# Substitutions in a minibinder against PqqD

The starting design is a helical minibinder of 86 residues that lies across the strands of its target, the pyrroloquinoline quinone biosynthesis protein PqqD from an unclassified Candidatus Omnitrophota bacterium.

Target sequence: MVSLENKFIRNNDIAWRVIDGEALVVSPKDSLIYPLNDVGARIWELLDGKRTVSDIASIICGEFEGDGKAIQDDVMDFIEDLSKAGLVNGAS

Starting design: SEKEFFKKRLKEYAEVFVEAFGINEEEFFAIFEEEDEDEELEEKLFDLILKYAKKIGGFTEEQLLKGFKKILKAVEKEVEEWKKKQ

In silico complex, binder last:
Amino acid sequence: MVSLENKFIRNNDIAWRVIDGEALVVSPKDSLIYPLNDVGARIWELLDGKRTVSDIASIICGEFEGDGKAIQDDVMDFIEDLSKAGLVNGAS
Amino acid sequence: SEKEFFKKRLKEYAEVFVEAFGINEEEFFAIFEEEDEDEELEEKLFDLILKYAKKIGGFTEEQLLKGFKKILKAVEKEVEEWKKKQ
């Protein structure tokens, strides 16, 4: 389970590009081509090992419209999905 | 020019596959040095991506095509926006 106090960092083995405000993430190791919408692309960019999940959620709340609690939950769920797919690692 | 802008943006976005699949850079750049029409360029580029993805394995052609089409759609949108500013 992802915690708001956790920090995550993109795996160095993952290639990615921001495309028209969205993103394409490619993991050859996992045979995965993972498209991200605009919110997902922004979260992905912020996963630099320096920000907590809570920090990322706050930034997303300031940049996108929506219910703050719902955004926080969605950010946590999204990061958990990325972690399960091997695209990000815990930073420590 | 429009053609040069198209090539520049397509090359930049397609680098995600060059990095991910270890595509030979000389092969990659050579595609963009020819005087092909856009459709021929796109076909040659996708064929190169597919060639290298097959060496890795686990990717379907459908999966690769969806990713590639996302790039093409974005480049086409940027070309249209670039044309409006000229």
């Amino acid at each position: 389970m992802v915690s708001l106090e956790n920090k995550f960092i993109r795996n160095n083995d993952i290639a990615w590009r921001v495309i028209d405000g969205e993103a394409l993430v490619v993991s050859p190791k996992d045979s995965l081509i993972y498209p991200l919408n605009d919110v997902g692309a922004r979260i992905w960019e912020l996963l630099d090992g320096k920000r907590t999940v809570s920090d990322i959620a706050s930034i997303i709340c300031g940049e996108f419209e929506g219910d703050g609690k719902a955004i926080q939950d969605d950010v946590m769920d999204f990061i958990e999905d990325l972690s399960k797919a091997g695209l990000v690692n815990g930073a420590s | 020019s429009e053609k040069e802008f198209f090539k520049k943006r397509l090359k930049e976005y397609a680098e995600v596959f060059v990095e991910a699949f270890g595509i030979n850079e000389e092969e990659f750049f050579a595609i963009f040095e020819e005087e092909d029409e856009d459709e021929e360029l796109e076909e040659k580029l996708f064929d190169l991506i597919l060639k290298y993805a097959k060496k890795i394995g686990g990717f379907t052609e459908e999966q690769l095509l969806k990713g590639f089409k996302k790039i093409l759609k974005a480049v086409e949108k940027e070309v249209e926006e670039w044309k409006k500013k000229q």

All structures and binding changes described here are computed predictions, not experimental observations.

From binder helix 1, Tyr13, Val16, Phe17, Ala20 and Phe21 cover a largely nonpolar target surface that includes Ile19, Leu24 and Val26. Binder Phe59, in a loop, rests against target Pro28, Ser31, Leu32 and Ile33. On helix 4, Leu64 and Ile71 meet target Ile33 and Leu24, while Lys70 and Lys77 form salt bridges with target Glu22 and Asp20, respectively.

Each trial makes substitutions in the binder, starting from the best design so far, and is compared with that design.

## Trial 1: Phe21Leu + Lys70Leu + Lys77Leu

The modelled interaction gets much weaker. Binder Phe21 had packed against target Val26, and the lysines had paired with target Glu22 and Asp20. Leucine cannot form those salt bridges, which may contribute, but the variant has no reliable pose to inspect.

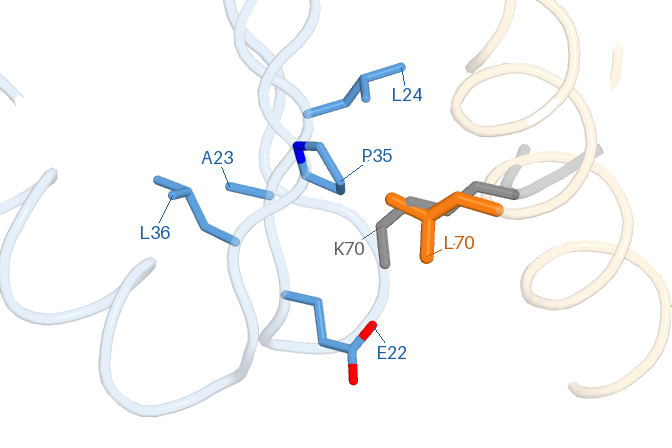
Lys70Leu near target Glu22, Ala23, Leu24 and Pro35, with the old side chain in gray, the new one in orange and target residues in blue. Each close-up shows one of several predicted models, with close polar atoms joined by dashes; a bond that most other predictions lack is treated as absent in the text.

## Trial 2: Tyr13Phe + Phe59Tyr + Leu64Met

These substitutions are predicted to destabilize the complex greatly. The original side chains touched target Ile19, the stretch from Pro28 to Ile33, and Ile33, respectively. Each exchange looks conservative, yet the binder can no longer be placed with confidence, and the cause cannot be singled out.

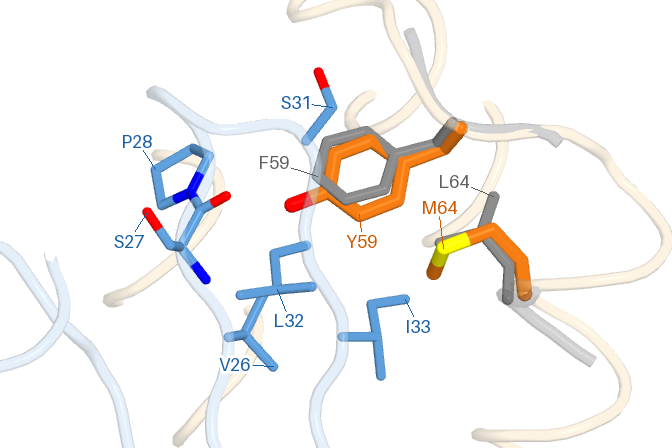
Phe59Tyr and Leu64Met, overlaid on the earlier design's pose, beside target Val26, Pro28, Ser31 and Ile33.

## Trial 3: Glu15Pro + Phe21Ser + Ile71Leu

Again the modelled interaction is far weaker, and no dependable pose emerges. Proline lacks the backbone NH that a helix needs, so it may distort helix 1. Serine is also too small and polar to reproduce the packing of binder Phe21 on target Val26, and Leu71 changes the shape facing target Leu24.

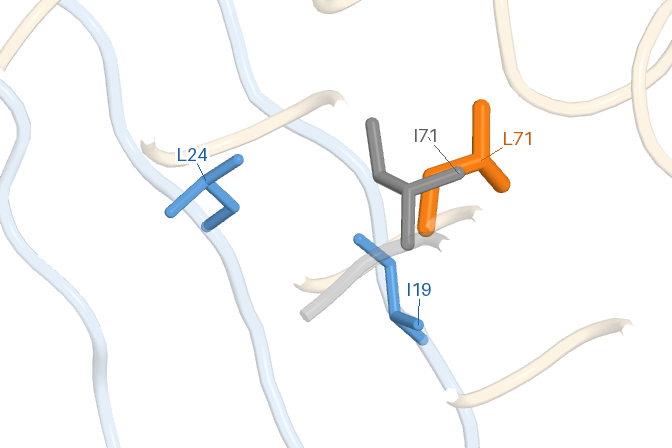
Ile71Leu, overlaid on the earlier design's pose, with target Ile19 and Leu24.

## Trial 4: Tyr13Asn + Leu64Val

This pair weakens the modelled interaction. Binder Asn13 only grazes target Ile19, where tyrosine had packed, while Val64 keeps the contact with target Ile33. Around target Arg17, the salt bridge from binder Glu19 disappears and binder Arg9 brings a like charge close. Binder Gly57 also loses its backbone hydrogen bond to target Ser31.

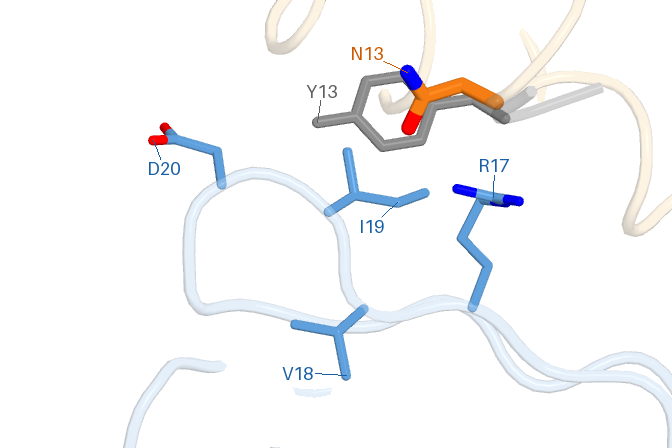
Tyr13Asn beside target Arg17, Val18, Ile19 and Asp20.

## Trial 5: Tyr13Asn + Glu80Lys + Lys85Ala

The prediction is a less stable complex. Binder Asn13 now hydrogen-bonds to target Arg17, but Glu19 loses its salt bridge there, and binder Val16 and Phe17 stop packing on target Val26. Positions 80 and 85 make no lasting target contact before or after. The new hydrogen bond may be too little to offset these losses. The starting design remains the best so far.

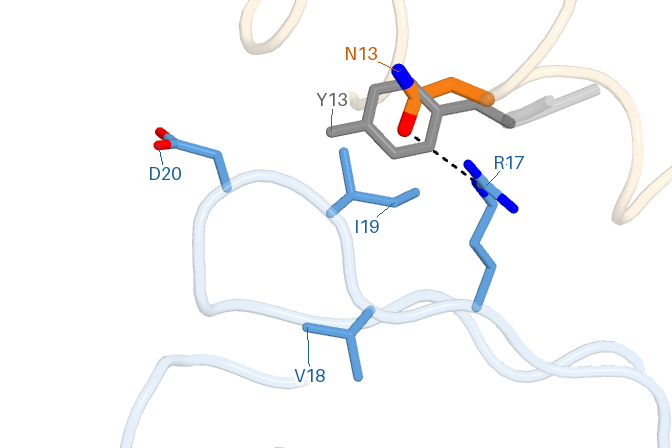
Tyr13Asn with target residues Arg17 through Asp20.

## Trial 6: Lys73Arg + Ala74Leu + Glu81Lys

The modelled interaction gets stronger. Where binder Ala74 scarcely reached the target, leucine packs against target Ile19 and Glu22. Binder Lys81 forms a salt bridge with target Asp20, and Ile71 gains contact with target Ile19. Arg73 has no steady partner in this model.

Filling space beside a hydrophobic residue and putting a positive charge near an acidic one are both plausible sources of the gain. All three substitutions are carried forward.

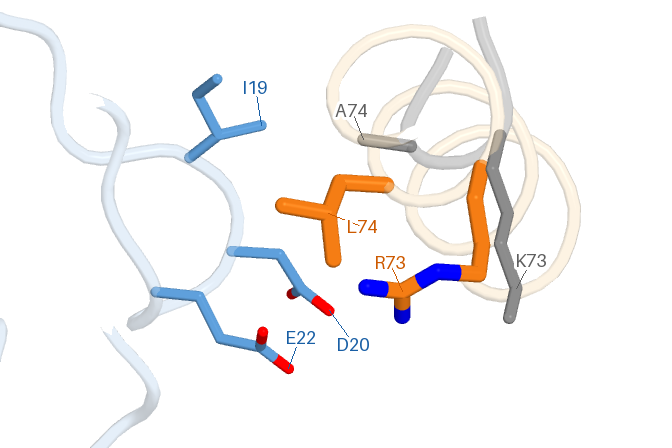
Ala74Leu and Lys73Arg beside target Ile19, Asp20 and Glu22.

## Trial 7: Tyr13Asn + Glu15Gln + Lys70Phe

This combination is predicted to stabilize the complex, and it becomes the best design so far. Binder Phe70 gives up the lysine's salt bridge with target Glu22 and lays its ring against target Ala23, Leu24 and Pro35. Binder Lys77 takes over the pairing with Glu22, so the nonpolar contact may come at little electrostatic cost.

Binder Asn13 hydrogen-bonds to target Arg17 and packs on it and Ile19, Glu12 gains a salt bridge to Arg17, and Gln15 makes no steady contact. Tyr13Asn appeared in two earlier losses, so its value may depend on its surroundings.

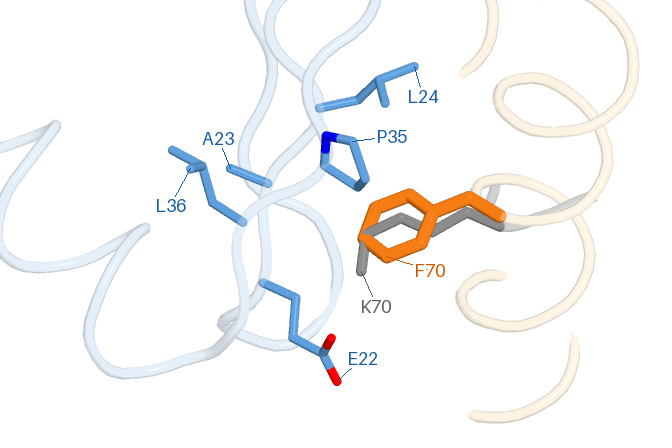
Lys70Phe against target Glu22, Ala23, Leu24 and Pro35.

## Trial 8: Leu64Val + Val75Thr

Here the modelled interaction strengthens further, and both substitutions are kept. Binder Val64 packs on target Ile33 as leucine did, and Thr75 loses the valine's faint contact with target Ile19. Binder Asn13 lets go of target Arg17, and Gln63 stops packing on target Ile33. The contacts do not explain the gain.

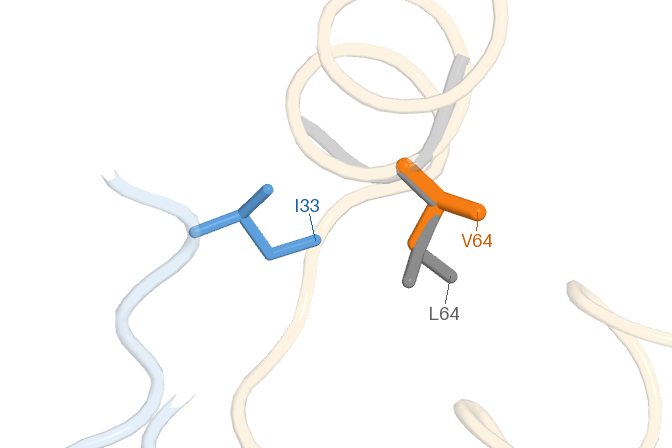
Leu64Val next to target Ile33.

## Trial 9: Val16Leu + Phe59Trp + Gly67Met

With these larger side chains, the modelled interaction gets weaker. Binder Leu16 adds contact with target Leu24, Trp59 trades target Leu32 for Val26, and Met67 reaches target Leu24, Val26 and Ile33. Meanwhile, binder Phe17 and Phe21 lose their packing on Leu24 and Val26. The added bulk seems to displace residues that already covered this surface.

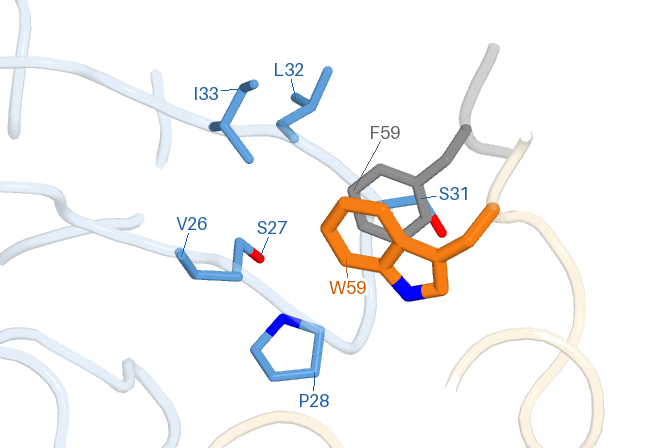
Phe59Trp among target Val26, Pro28, Ser31, Leu32 and Ile33.

## Trial 10: Phe17Ile + Phe70Met

Replacing both rings is predicted to destabilize the complex. Binder Ile17 still packs on target Leu24. Met70 touches target Glu22, Ala23 and Pro35 but misses Leu24, and binder Ile71 loses target Ile19. A flexible chain may cover this patch less well than a flat ring, though Phe17Ile could share the blame.

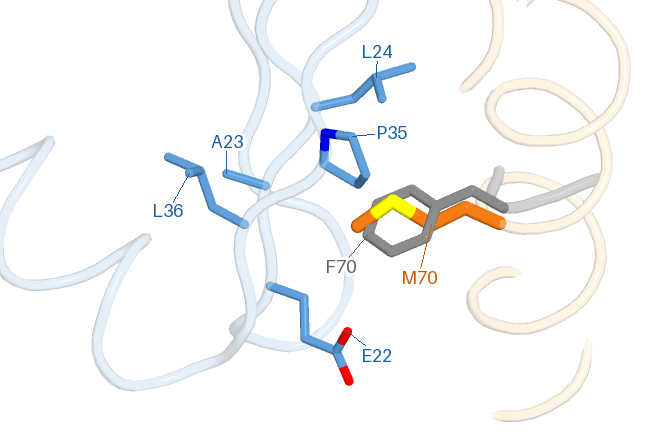
Phe70Met near target Glu22, Ala23, Leu24 and Pro35.

## Trial 11: Gly57Ser + Phe70Leu + Leu74Ala

The modelled interaction weakens sharply. Binder Leu70 touches the same target residues as phenylalanine, and Ser57 makes a backbone hydrogen bond to target Ser31. Ala74 retains target Ile19 but no longer reaches Glu22. The loss may reflect the smaller surface buried by positions 70 and 74, or a loop that needs the flexibility of glycine.

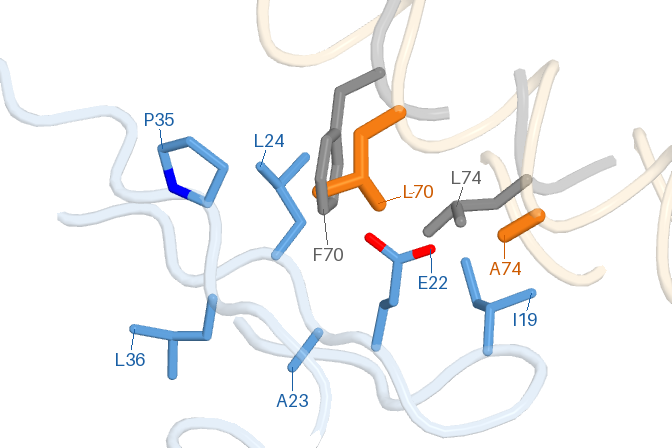
Phe70Leu and Leu74Ala facing target Ile19, Glu22, Leu24 and Pro35.

## Trial 12: Asn13Tyr + Glu19Asn

A less stable complex is predicted. The restored binder Tyr13 packs on target Ile19 just as asparagine did, and position 19 only brushes target Ala15 either way. Binder Lys81 loses its packing on target Asp20, but the contacts offer no clear explanation.

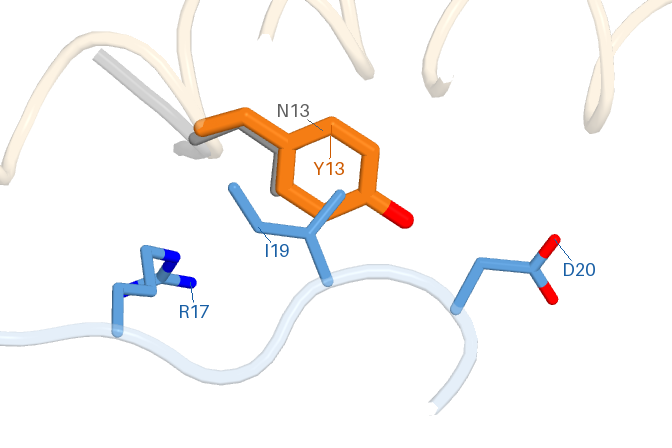
Asn13Tyr beside target Arg17, Ile19 and Asp20.

## Trial 13: Gln15Asn + Phe70Trp + Arg73Met

The modelled interaction is essentially unchanged, so the best design so far stays in place. Binder Trp70 packs on target Glu22, Leu24 and Pro35 and hydrogen-bonds to the backbone of Ala23. Met73 gives up the salt bridge that arginine had by now formed with target Glu22, and Asn15 makes no steady contact. Position 70 appears to accept a larger ring, although gains and losses may be cancelling.

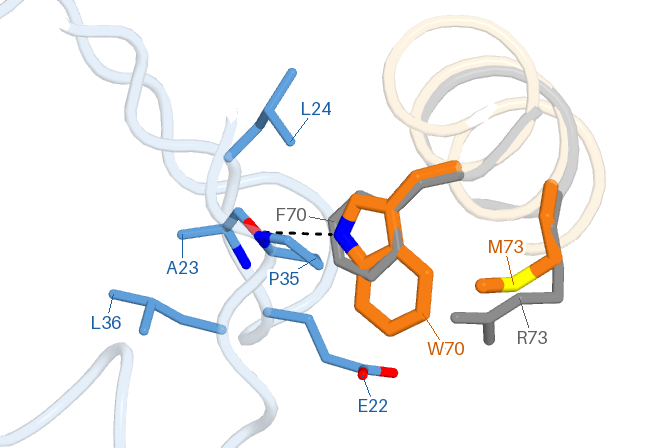
Phe70Trp and Arg73Met near target Glu22, Ala23, Leu24 and Pro35.

## Trial 14: Gly57Thr + Leu74Arg + Glu78Met

This set is predicted to destabilize the complex severely, leaving the binder's position uncertain. Binder Leu74 had packed on target Ile19 and Glu22, and Glu78 on target Asp20. Arginine might seem suited to these acidic neighbours, but it puts a charge where leucine covered a hydrophobic residue. Threonine may also strain the loop at position 57.

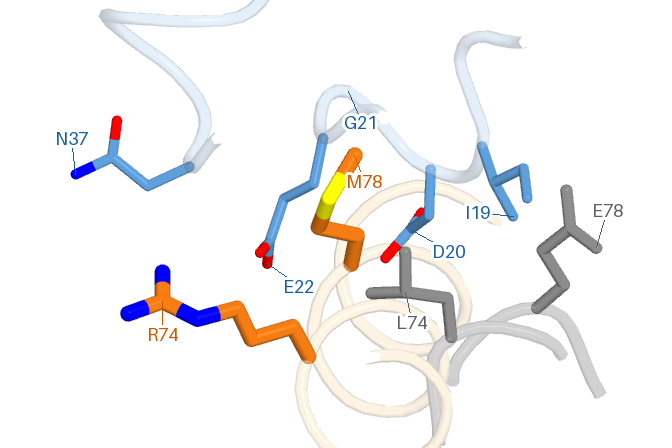
Leu74Arg and Glu78Met, overlaid on the earlier design's pose, with target Ile19, Asp20 and Glu22.

## Trial 15: Val16Leu + Val64Met + Glu78Pro

The modelled interaction becomes far weaker, with no trustworthy pose. Binder Val16 had fitted against target Ala15, Trp16, Arg17 and Val26, and Val64 against target Ile33. Longer side chains may crowd these sites, while proline could disrupt helix 4 near target Asp20.

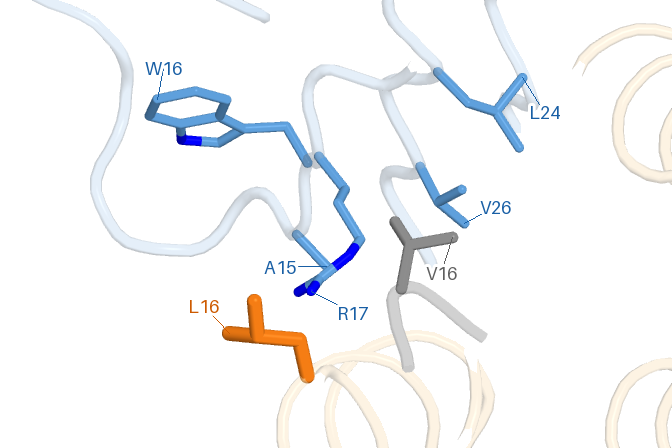
Val16Leu, overlaid on the earlier design's pose, among target Ala15, Trp16, Arg17, Leu24 and Val26.

## Trial 16: Ala20Val + Arg73Leu + Lys77Pro

A large loss of stability is predicted, and the binder finds no well-defined pose. Binder Arg73 and Lys77 had both paired with target Glu22, and neither replacement can do so. Proline may also bend helix 4, and valine may be too bulky where binder Ala20 met target Val26.

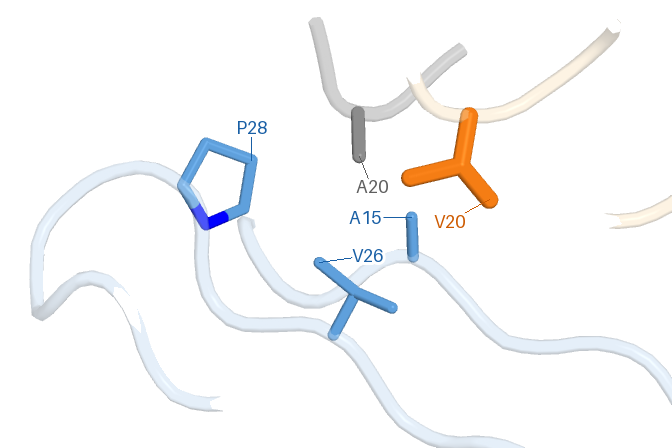
Ala20Val near target Ala15, Val26 and Pro28.

## The final design

The best design overall comes from trial 8 and carries Tyr13Asn + Glu15Gln + Leu64Val + Lys70Phe + Lys73Arg + Ala74Leu + Val75Thr + Glu81Lys. Its modelled interaction is far stronger than that of the starting design, and its interface is predicted with confidence.

Final sequence: SEKEFFKKRLKENAQVFVEAFGINEEEFFAIFEEEDEDEELEEKLFDLILKYAKKIGGFTEEQVLKGFKFILRLTEKEVEKWKKKQ

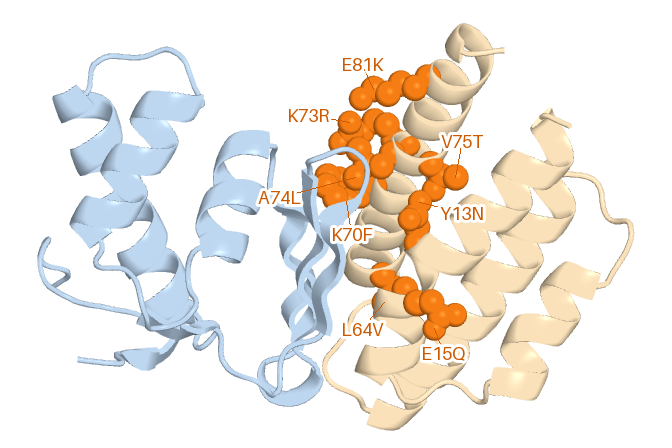
The final complex, with the target in pale blue, the binder in pale orange and side chains that differ from the start as orange spheres.

## What this target wants from a binder

Because substitutions came in groups, the preferences at single positions are inferences. The predictions favor close-fitting nonpolar cover over the target's strands. Binder Val16, Phe17, Ala20 and Phe21 supply it around target Leu24 and Val26, while Phe59 and Val64 cover target Ile33. Small, polar Asn13 suits the later designs beside target Ile19.

On helix 4, the predictions favor an aromatic ring at position 70, against target Leu24 and Pro35, with hydrophobic Ile71 and Leu74 over target Ile19. Positive side chains at 73, 77 and 81 complement target Glu22 and Asp20, although the charge at 73 may be dispensable.

The predictions disfavor proline within the contacting helices, extra bulk around target Val26, methionine at binder position 64, and replacing binder Phe21, Gly57 or Leu74. A new contact is expected to help most when it leaves the existing packing in place.